Client: How does this starting minibinder sit on its target, a PRD domain-containing protein from Sneathia?

Target sequence: MNELINRLNLLLKSGVLHEENMKTVLNMLNYLKEKYDLNLTEENSSMLVTHIAMYLERKDKESIEGLDIDSLNELKESKKYTLALQIIQNLEKDVLGPINDSEKTFILAHLINFLEGVDRV

Starting design: QEEESSEELEEMKRIFEEAAEEFRESFNEFLEKLEKKGDGKDIDEDEIEELKLMDKKQIEFIKAMIKFKKLEREIKKKQ

Modelled complex:
């Protein structure tokens, strides 16, 4: 948690990450810890958290192209798929606001990767 | 046989793990540049382009991860 926060602070000080979006990312980290007992660290979630930060900075300006249907069908085969969907829906409701479908596909993929076994370092 | 040792599966696993490491290394190098640059410096256009490259590296990781998961499932399906 602290190492991840220190890196987010560097992005904030440099102007890469704006203050409002930094607050949203921090709220997400706390929400996942409190609601799901998920402890996000630099080692297990840097890709997920970085993706969310970059998503927040671009969401009102442009969207990335989403994963294709074959890729989405593969994600549905994960034992973590239902949980990941639930987490995303709750994040939309309580933290991130509405997420367009194309962006949601990548967030889902990152989240499933995190949930399936928190990568080795 | 489920544990048919597939060199393809191990190679695909290595590929997506390498993509994840490549992102982490690139991001750490970018952060080190920002830290050495110090406070009060505006991010420049080159640094903005580096951020866009970080996004692309994350996309490449996700694509590689999905290819691994697809291959893994296809191998088990043949068992």
């Amino acid at each position: 948690m602290n190492e991840l926060i220190n890196r987010l602070n560097l992005l904030l000080k440099s102007g890469v990450l704006h203050e409002e979006n930094m607050k949203t990312v921090l709220n997400m980290l706390n929400y996942l810890k409190e609601k799901y007992d998920l402890n996000l660290t630099e080692e297990n979630s840097s890709m997920l958290v970085t993706h969310i930060a970059m998503y927040l900075e671009r969401k009102d300006k442009e969207s990335i192209e989403g994963l294709d249907i074959d890729s989405l069908n593969e994600l549905k085969e994960s034992k973590k798929y239902t949980l990941a969907l639930q987490i995303i829906q709750n994040l939309e409701k309580d933290v991130l606001g509405p997420i367009n479908d194309s962006e949601k596909t990548f967030i889902l993929a990152h989240l499933i990767n995190f949930l399936e076994g928190v990568d080795r370092v | 046989q489920e544990e048919e040792s597939s060199e393809e599966l191990e190679e695909m696993k290595r590929i997506f793990e390498e993509a994840a490491e490549e992102f982490r290394e690139s991001f750490n190098e970018f952060l080190e540049k920002l830290e050495k640059k110090g406070d009060g410096k505006d991010i420049d256009e080159d640094e903005i382009e580096e951020l866009k490259l970080m996004d692309k590296k994350q996309i490449e990781f996700i694509k590689a991860m999905i290819k691994f998961k697809k291959l893994e499932r296809e191998i088990k399906k043949k068992q």

Consultant: The structures and binding effects here are all computed predictions, with no laboratory measurement behind them. The binder lays two helices on a mostly helical surface. Its first helix sets F23, F27 and L31 against target R7, L10, L11, M47 and T50, and its loop residue I43 covers target V16. Along its second helix, Q58 meets target H51 and H110, I62 and I66 flank target L67, and K69 and R73 pair with target glutamates.

Client: The first candidate is M54W+R73H. Binder M54 grazes the target's own M54, while R73 forms a salt bridge with target E74 and rests on E77. Relative to the template, our best design so far, would these mutations be expected to raise or lower binding?

Consultant: Lower it, most likely. Neither new residue keeps a steady contact, and the pose shifts. Histidine is shorter than arginine and mostly uncharged, so it probably serves those glutamates poorly, though the bulky tryptophan may share the blame.

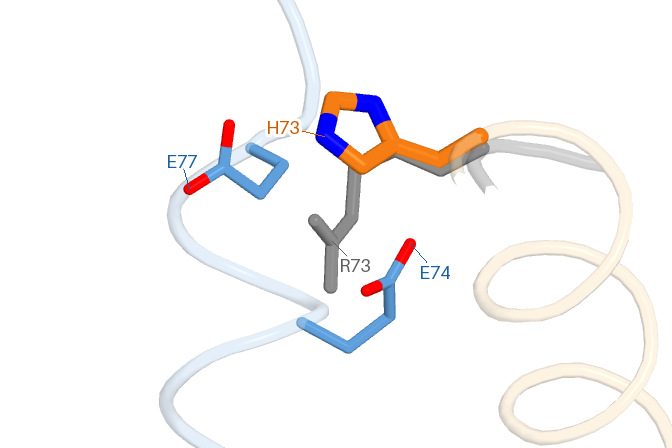
R73H is shown with target E74 and E77, with the old side chain gray, the new one orange and target residues blue, as in every close-up. These views use one predicted model apiece and draw its polar contacts as dashes; the text follows the consensus of the predictions, so the two can differ.

Client: Binder L31 lies against target R7, L10 and L11, and K70 touches target E74, with a backbone hydrogen bond. Tell me if L31R+K70R compromises predicted binding.

Consultant: Yes, predicted binding is compromised. R70 keeps the lysine's contacts, but R31 abandons its patch for a salt bridge with target E3, and binder N28 loses its hydrogen bond to R7. Putting a charge on that largely greasy patch is the likelier problem.

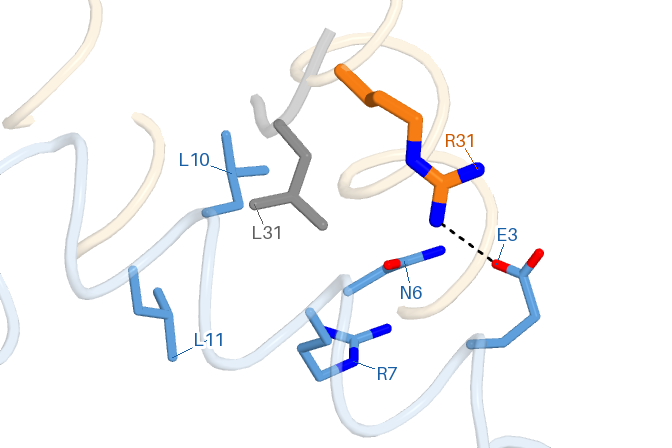
L31R is shown with target E3, N6, R7, L10 and L11.

Client: Binder R24 and M54 only skim the target. Q58 sits against target M47, H51 and H110 and hydrogen-bonds to the M47 backbone. Is R24D+M54W+Q58Y enhancing, neutral or detrimental for computed affinity?

Consultant: Detrimental, by prediction. Y58 trades the backbone bond for one to H110, while D24 and W54 add little. Binder F23, F61 and I62 each lose a contact, suggesting the larger rings disturb the fit.

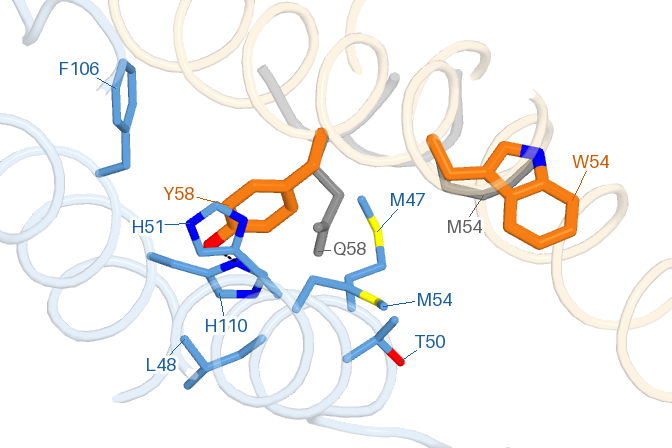
Q58Y and M54W are shown with target M47, T50, H51, M54 and H110 among others.

Client: Binder L34 touches target S14, and I59 touches target F106. Is the design improved by L34Y+I59H?

Consultant: It appears not; modelled binding worsens. Both contacts survive and H59 also reaches target I64, while binder M65 slips off target A109. The contacts offer no clear explanation.

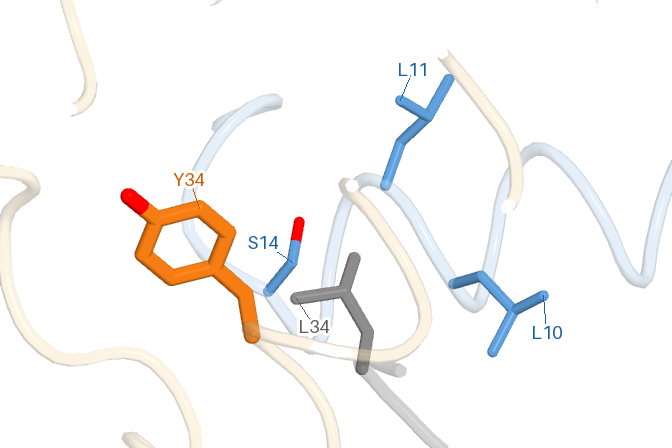
L34Y is shown with target L10, L11 and S14.

Client: Binder D55 leans on target M54 and forms a salt bridge with R58, whereas binder R24 and M54 hardly engage. Is R24D+M54D+D55Y predicted to be a stronger or weaker binder than the template?

Consultant: Far weaker, in the predictions. No reliable pose emerges, so there are no contacts to interpret. A new charge and a large ring beside the target's methionine could be unwelcome, but that is conjecture.

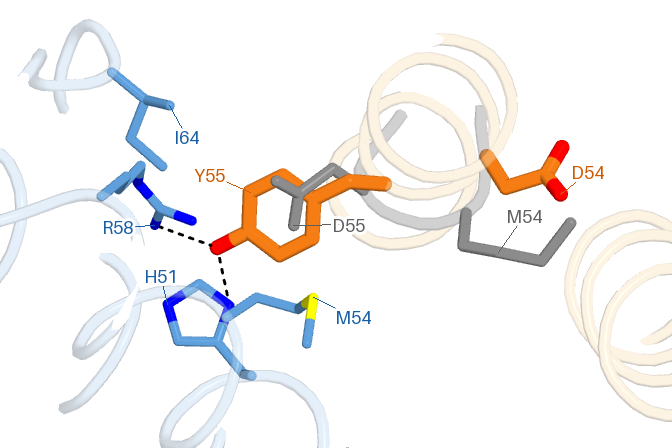
D55Y and M54D are shown with target H51, M54, R58 and I64.

Client: Next is M54I+I59E+K70I, changing the marginal binder M54, the I59 on target F106 and the K70 on target E74. Is binding expected to rise or fall?

Consultant: Rise, most likely, and this becomes the template. I54 has no steady contact, E59 stays on F106, and I70 stays on E74 without the backbone bond. Binder I43 gains a backbone hydrogen bond with target S14, and R73 gains a salt bridge with E77, although Q58 loses its backbone bond. The binder may be seating better overall; no single mutation can take the credit.

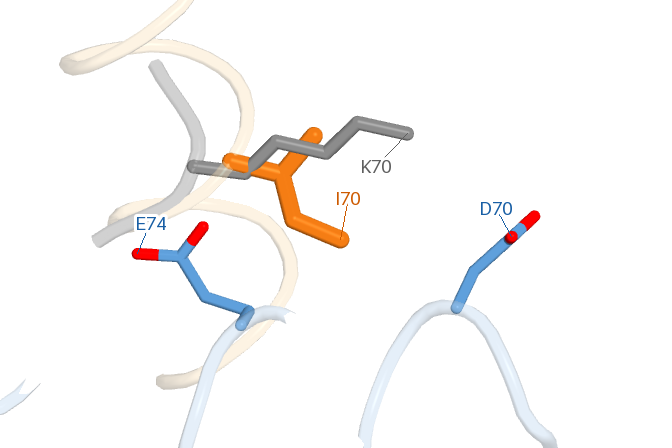
K70I is shown with target D70 and E74.

Client: Binder L31 still covers target R7, L10 and L11, and E35 touches L10. Does L31I+E35D compromise modelled binding?

Consultant: No, predicted binding is intact, at about the same level, and the template stands. D35 keeps L10, and I31 keeps R7 and L11, though binder F27 loses touch with those two. These conservative swaps seem to preserve enough of the patch's cover.

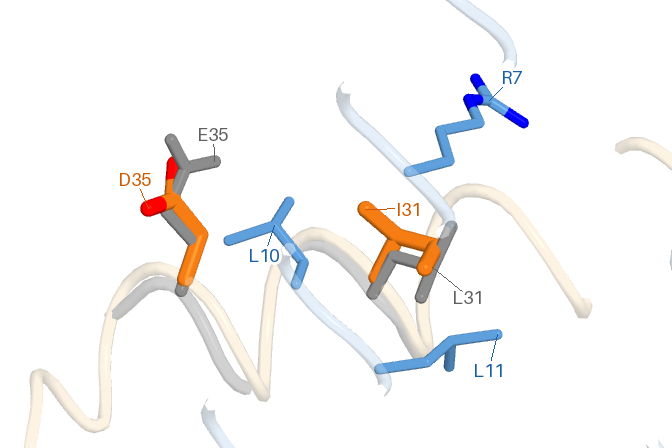
L31I and E35D are shown with target R7, L10 and L11.

Client: Binder F23 rests on target M47 and T50, and Q58 on target H51 and H110. How would you classify F23L+Q58E?

Consultant: Strongly detrimental in the predictions. E58 hydrogen-bonds to both histidines, but L23 no longer reaches T50, and binder D55 loses target M54 and R58. Burying a charge may cost more than those bonds repay, and the smaller leucine covers less surface.

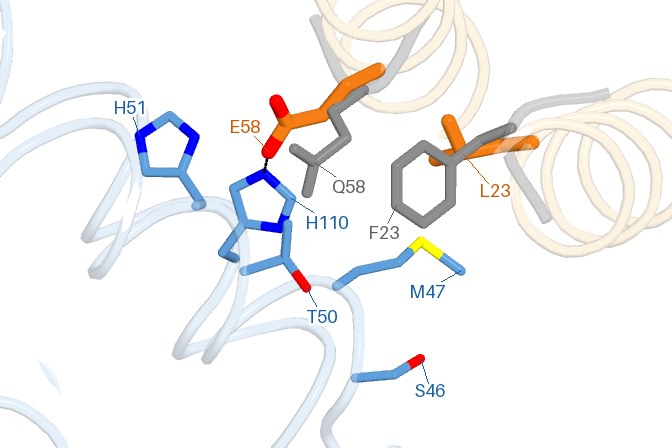
Q58E and F23L are shown with target S46, M47, T50, H51 and H110.

Client: Does L31F+Q58V+I70V improve the design? It changes binder L31 on target R7, L10 and L11, Q58 on the histidines, and I70 on target E74.

Consultant: It appears not; computed binding worsens greatly. F31 and V70 keep their partners, but V58 leaves the histidines and touches only target M47. Binder F23, F27 and L51 also shed contacts. Valine is probably too short and nonpolar here, and the new ring may displace its neighbours.

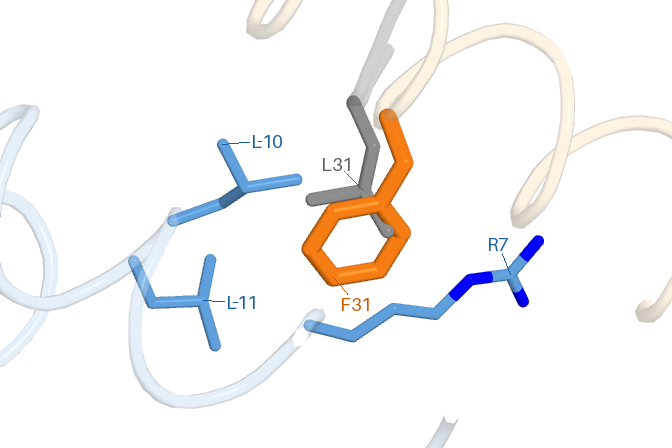
L31F is shown with target R7, L10 and L11.

Client: Binder D55 has its salt bridge with target R58 and its contact with target M54, and M65 touches target N113. Is D55T+M65L expected to be stronger or weaker than the template?

Consultant: Stronger, by prediction, so both mutations are carried forward. T55 keeps target M54 without the salt bridge, L65 keeps N113, and binder Q58 regains its bond to the M47 backbone. The salt bridge looks dispensable, and a small neutral residue may suit the spot beside methionine, though neither mutation is seen alone.

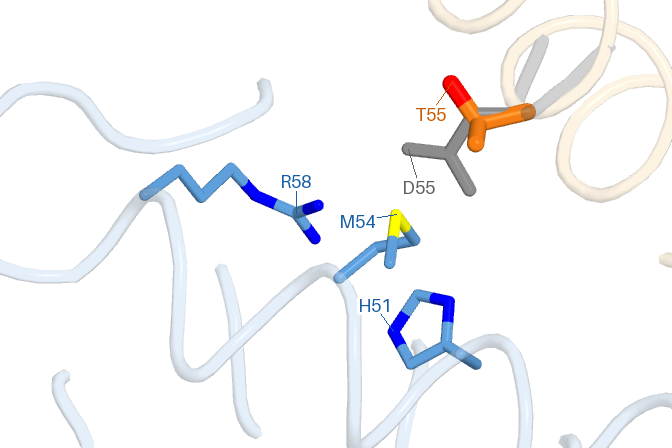
D55T is shown with target H51, M54 and R58.

Client: Binder E35 touches target L10, while I43 covers target V16 and bonds backbone to backbone with S14. Would E35D+I43V be expected to raise or lower binding?

Consultant: Neither; predicted binding is about unchanged, and the template stays. All those contacts persist. A backbone bond needs no particular side chain, and valine seems large enough to cover V16.

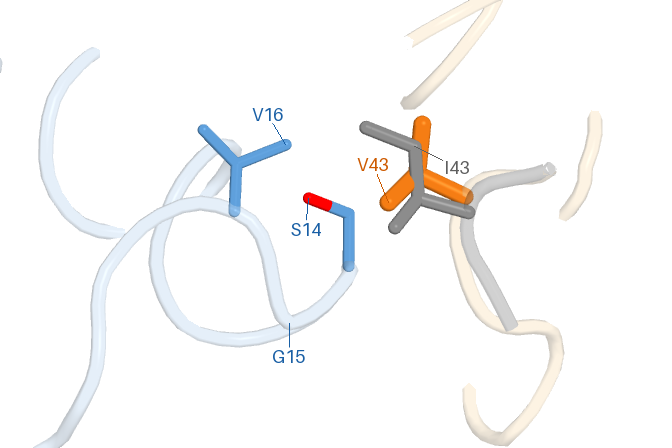
I43V is shown with target S14, G15 and V16.

Client: Binder F23 lies on target M47 and T50, and L51 on target V16 and M54. Tell me whether F23Y+L51M compromises computed binding.

Consultant: No, modelled binding holds about level, so the template is kept. Y23 stays on M47 and hydrogen-bonds to target S46 and T50, and M51 keeps the leucine's partners. Binder Q58 loses its backbone bond and T55 its contact, which may offset the gains.

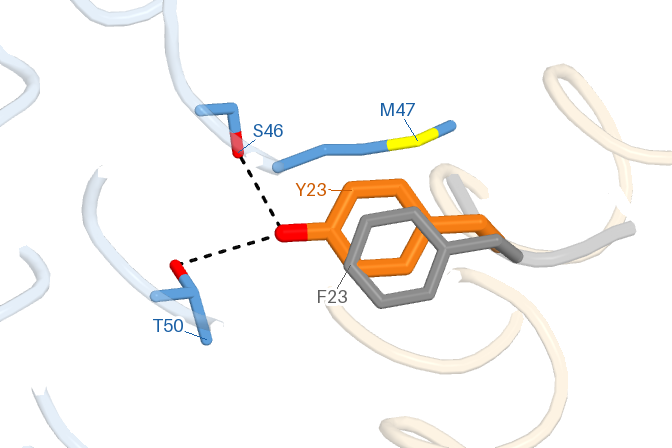
F23Y is shown with target S46, M47 and T50.

Client: Binder F27 sits against target L11 and T50, and I43 meets target S14 and V16. Is F27L+I43Y enhancing, neutral or detrimental?

Consultant: Detrimental, the predictions say. Y43 hydrogen-bonds to the backbone of target S14, G15 and V16, but L27 only brushes the surface, and binder L31 and E35 each lose a contact. Leucine probably cannot fill the space the ring occupies.

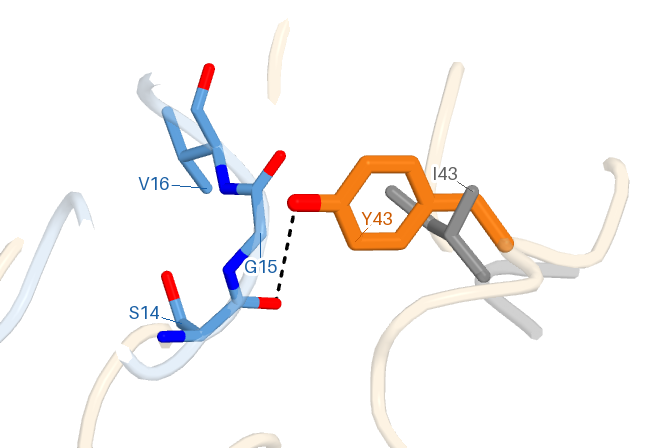
I43Y is shown with target S14, G15 and V16, with the old binder laid onto the new pose.

Client: Is the binder improved by F27A+L34P? That replaces the same ring on target L11 and T50, and the leucine on target S14.

Consultant: It appears not; predicted binding falls sharply. A27 merely grazes target R7, P34 has no steady contact, and binder I43 loses its backbone bond. Alanine likely leaves a hollow, while proline, lacking a backbone NH, may distort the helix.

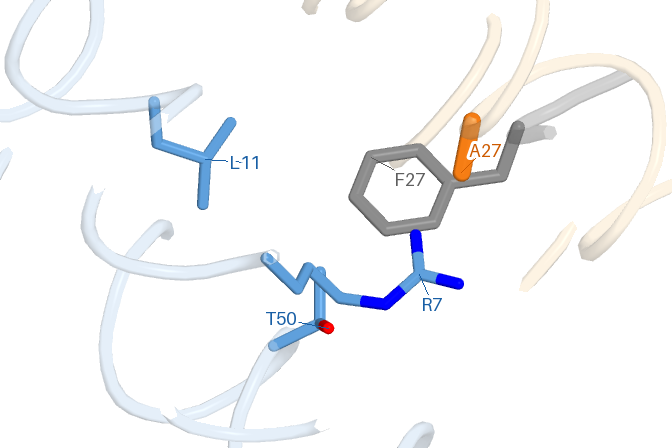
F27A is shown with target R7, L11 and T50.

Client: Binder E35 touches target L10, and R73 forms salt bridges with target E74 and E77. Is E35R+R73V predicted to be stronger or weaker than the template?

Consultant: Weaker, as computed. R35 still touches L10, but V73 scarcely reaches E74 and both bridges vanish. Together with the histidine candidate, this suggests the acidic patch wants a long, positive side chain.

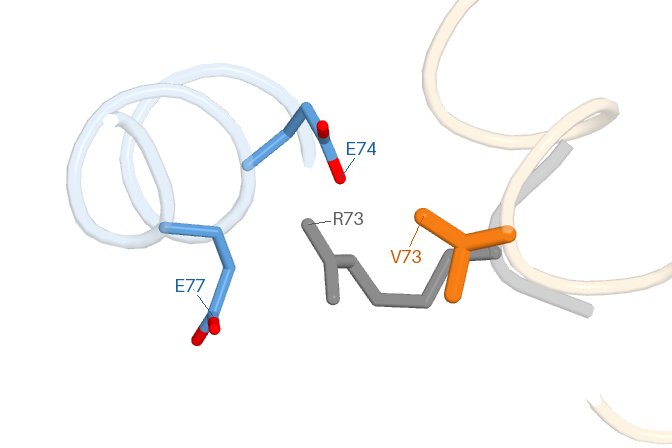
R73V is shown with target E74 and E77.

Client: Binder A20 just brushes target M47, and K69 touches target E74 and forms a salt bridge with E116. Would A20R+K69R be expected to raise or lower binding?

Consultant: Raise it, most likely, making this the new template. R20 lies against M47, and R69 bridges both E74 and E116. Binder R24 gains a hydrogen bond to the target's D119 backbone, while L65 leaves N113. Arginine's reach and broad charged tip plausibly help, though the two mutations cannot be separated.

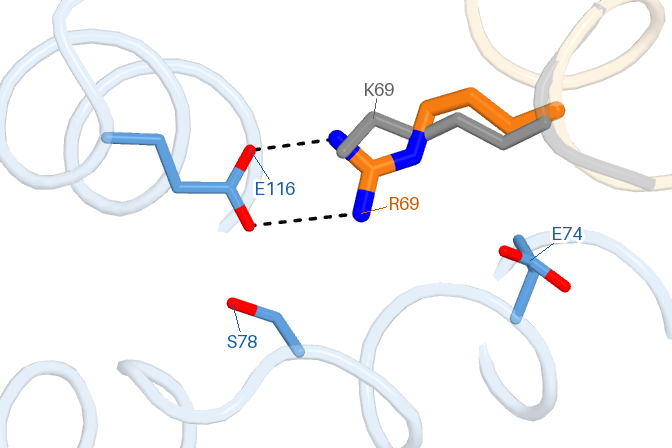
K69R is shown with target E74, S78 and E116.

Client: Binder F27 remains on target L11 and T50, and E47 has no steady contact. Does F27I+E47H compromise modelled binding?

Consultant: Yes, binding is predicted to suffer. I27 only skims target M54, H47 stays out of contact, and binder I43 loses its backbone bond. As with leucine and alanine, being hydrophobic seems insufficient without the ring's size.

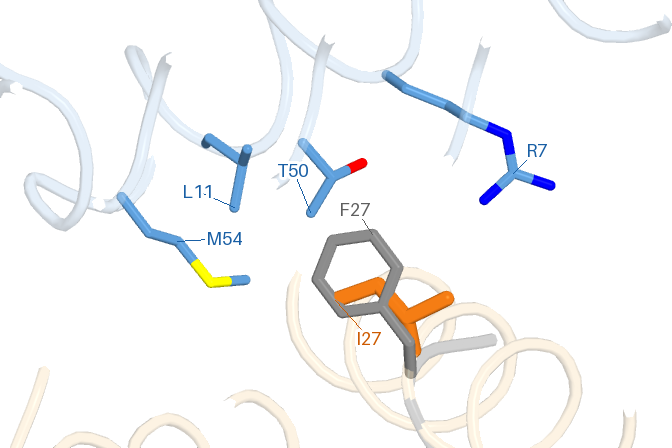
F27I is shown with target R7, L11, T50 and M54.

Client: Binder L34 touches target S14, and K52 has no lasting contact. How would you classify L34M+K52A?

Consultant: Neutral, by prediction, leaving the template in place. M34 keeps S14 and A52 stays off the target. Flexible methionine apparently does the leucine's job.

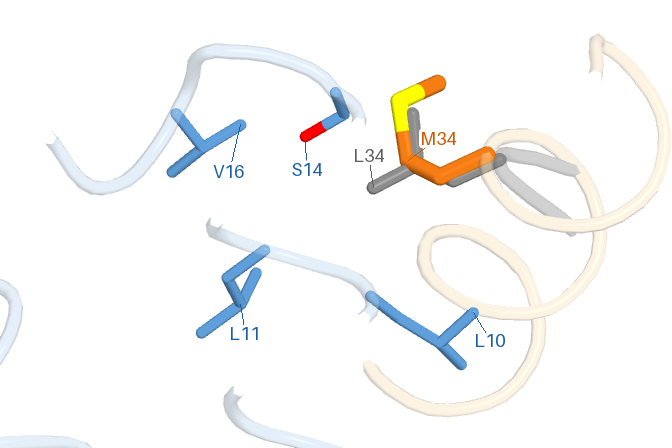
L34M is shown with target L10, L11, S14 and V16.

Client: Which design is best overall?

Consultant: The template carrying A20R+M54I+D55T+I59E+M65L+K69R+K70I. It is predicted to bind far better than the start, and its modelled interface is a confident one.

Final design: QEEESSEELEEMKRIFEEAREEFRESFNEFLEKLEKKGDGKDIDEDEIEELKLITKKQEEFIKALIKFRILEREIKKKQ

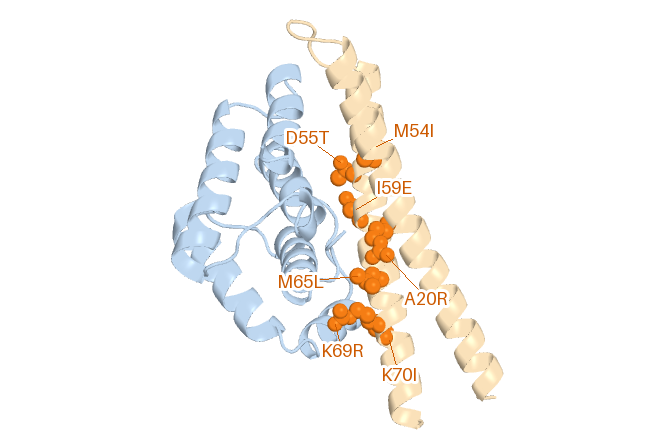
The final complex is shown with the target pale blue, the binder pale orange and the side chains that differ from the start as orange spheres.

Client: What does this target want from a binder?

Consultant: The predictions favor hydrophobic cover with positive charge at one end, although every candidate combines mutations, so preferences at single positions are inferences. On the binder's first helix, they favor phenylalanine at 27 against target L11 and T50, phenylalanine or tyrosine at 23 against M47, leucine or isoleucine at 31, and leucine or methionine at 34. In the loop, isoleucine or valine at 43 covers target V16.

On the second helix, they favor leucine or methionine at 51, a small neutral residue at 55, and glutamine at 58, near target M47 and H110. Binder I62 and I66 hold the hydrophobic surface around target L67, but are never varied. Arginines at 69 and 73 suit target E74, E77 and E116, and another at 20 reaches M47.

The predictions discourage shrinking binder position 27, placing a charge at 31, putting proline at 34, crowding 54 or 55 with large rings, replacing Q58, and removing the charge at 73. Extra hydrogen bonds seem a poor trade when the surrounding packing is lost.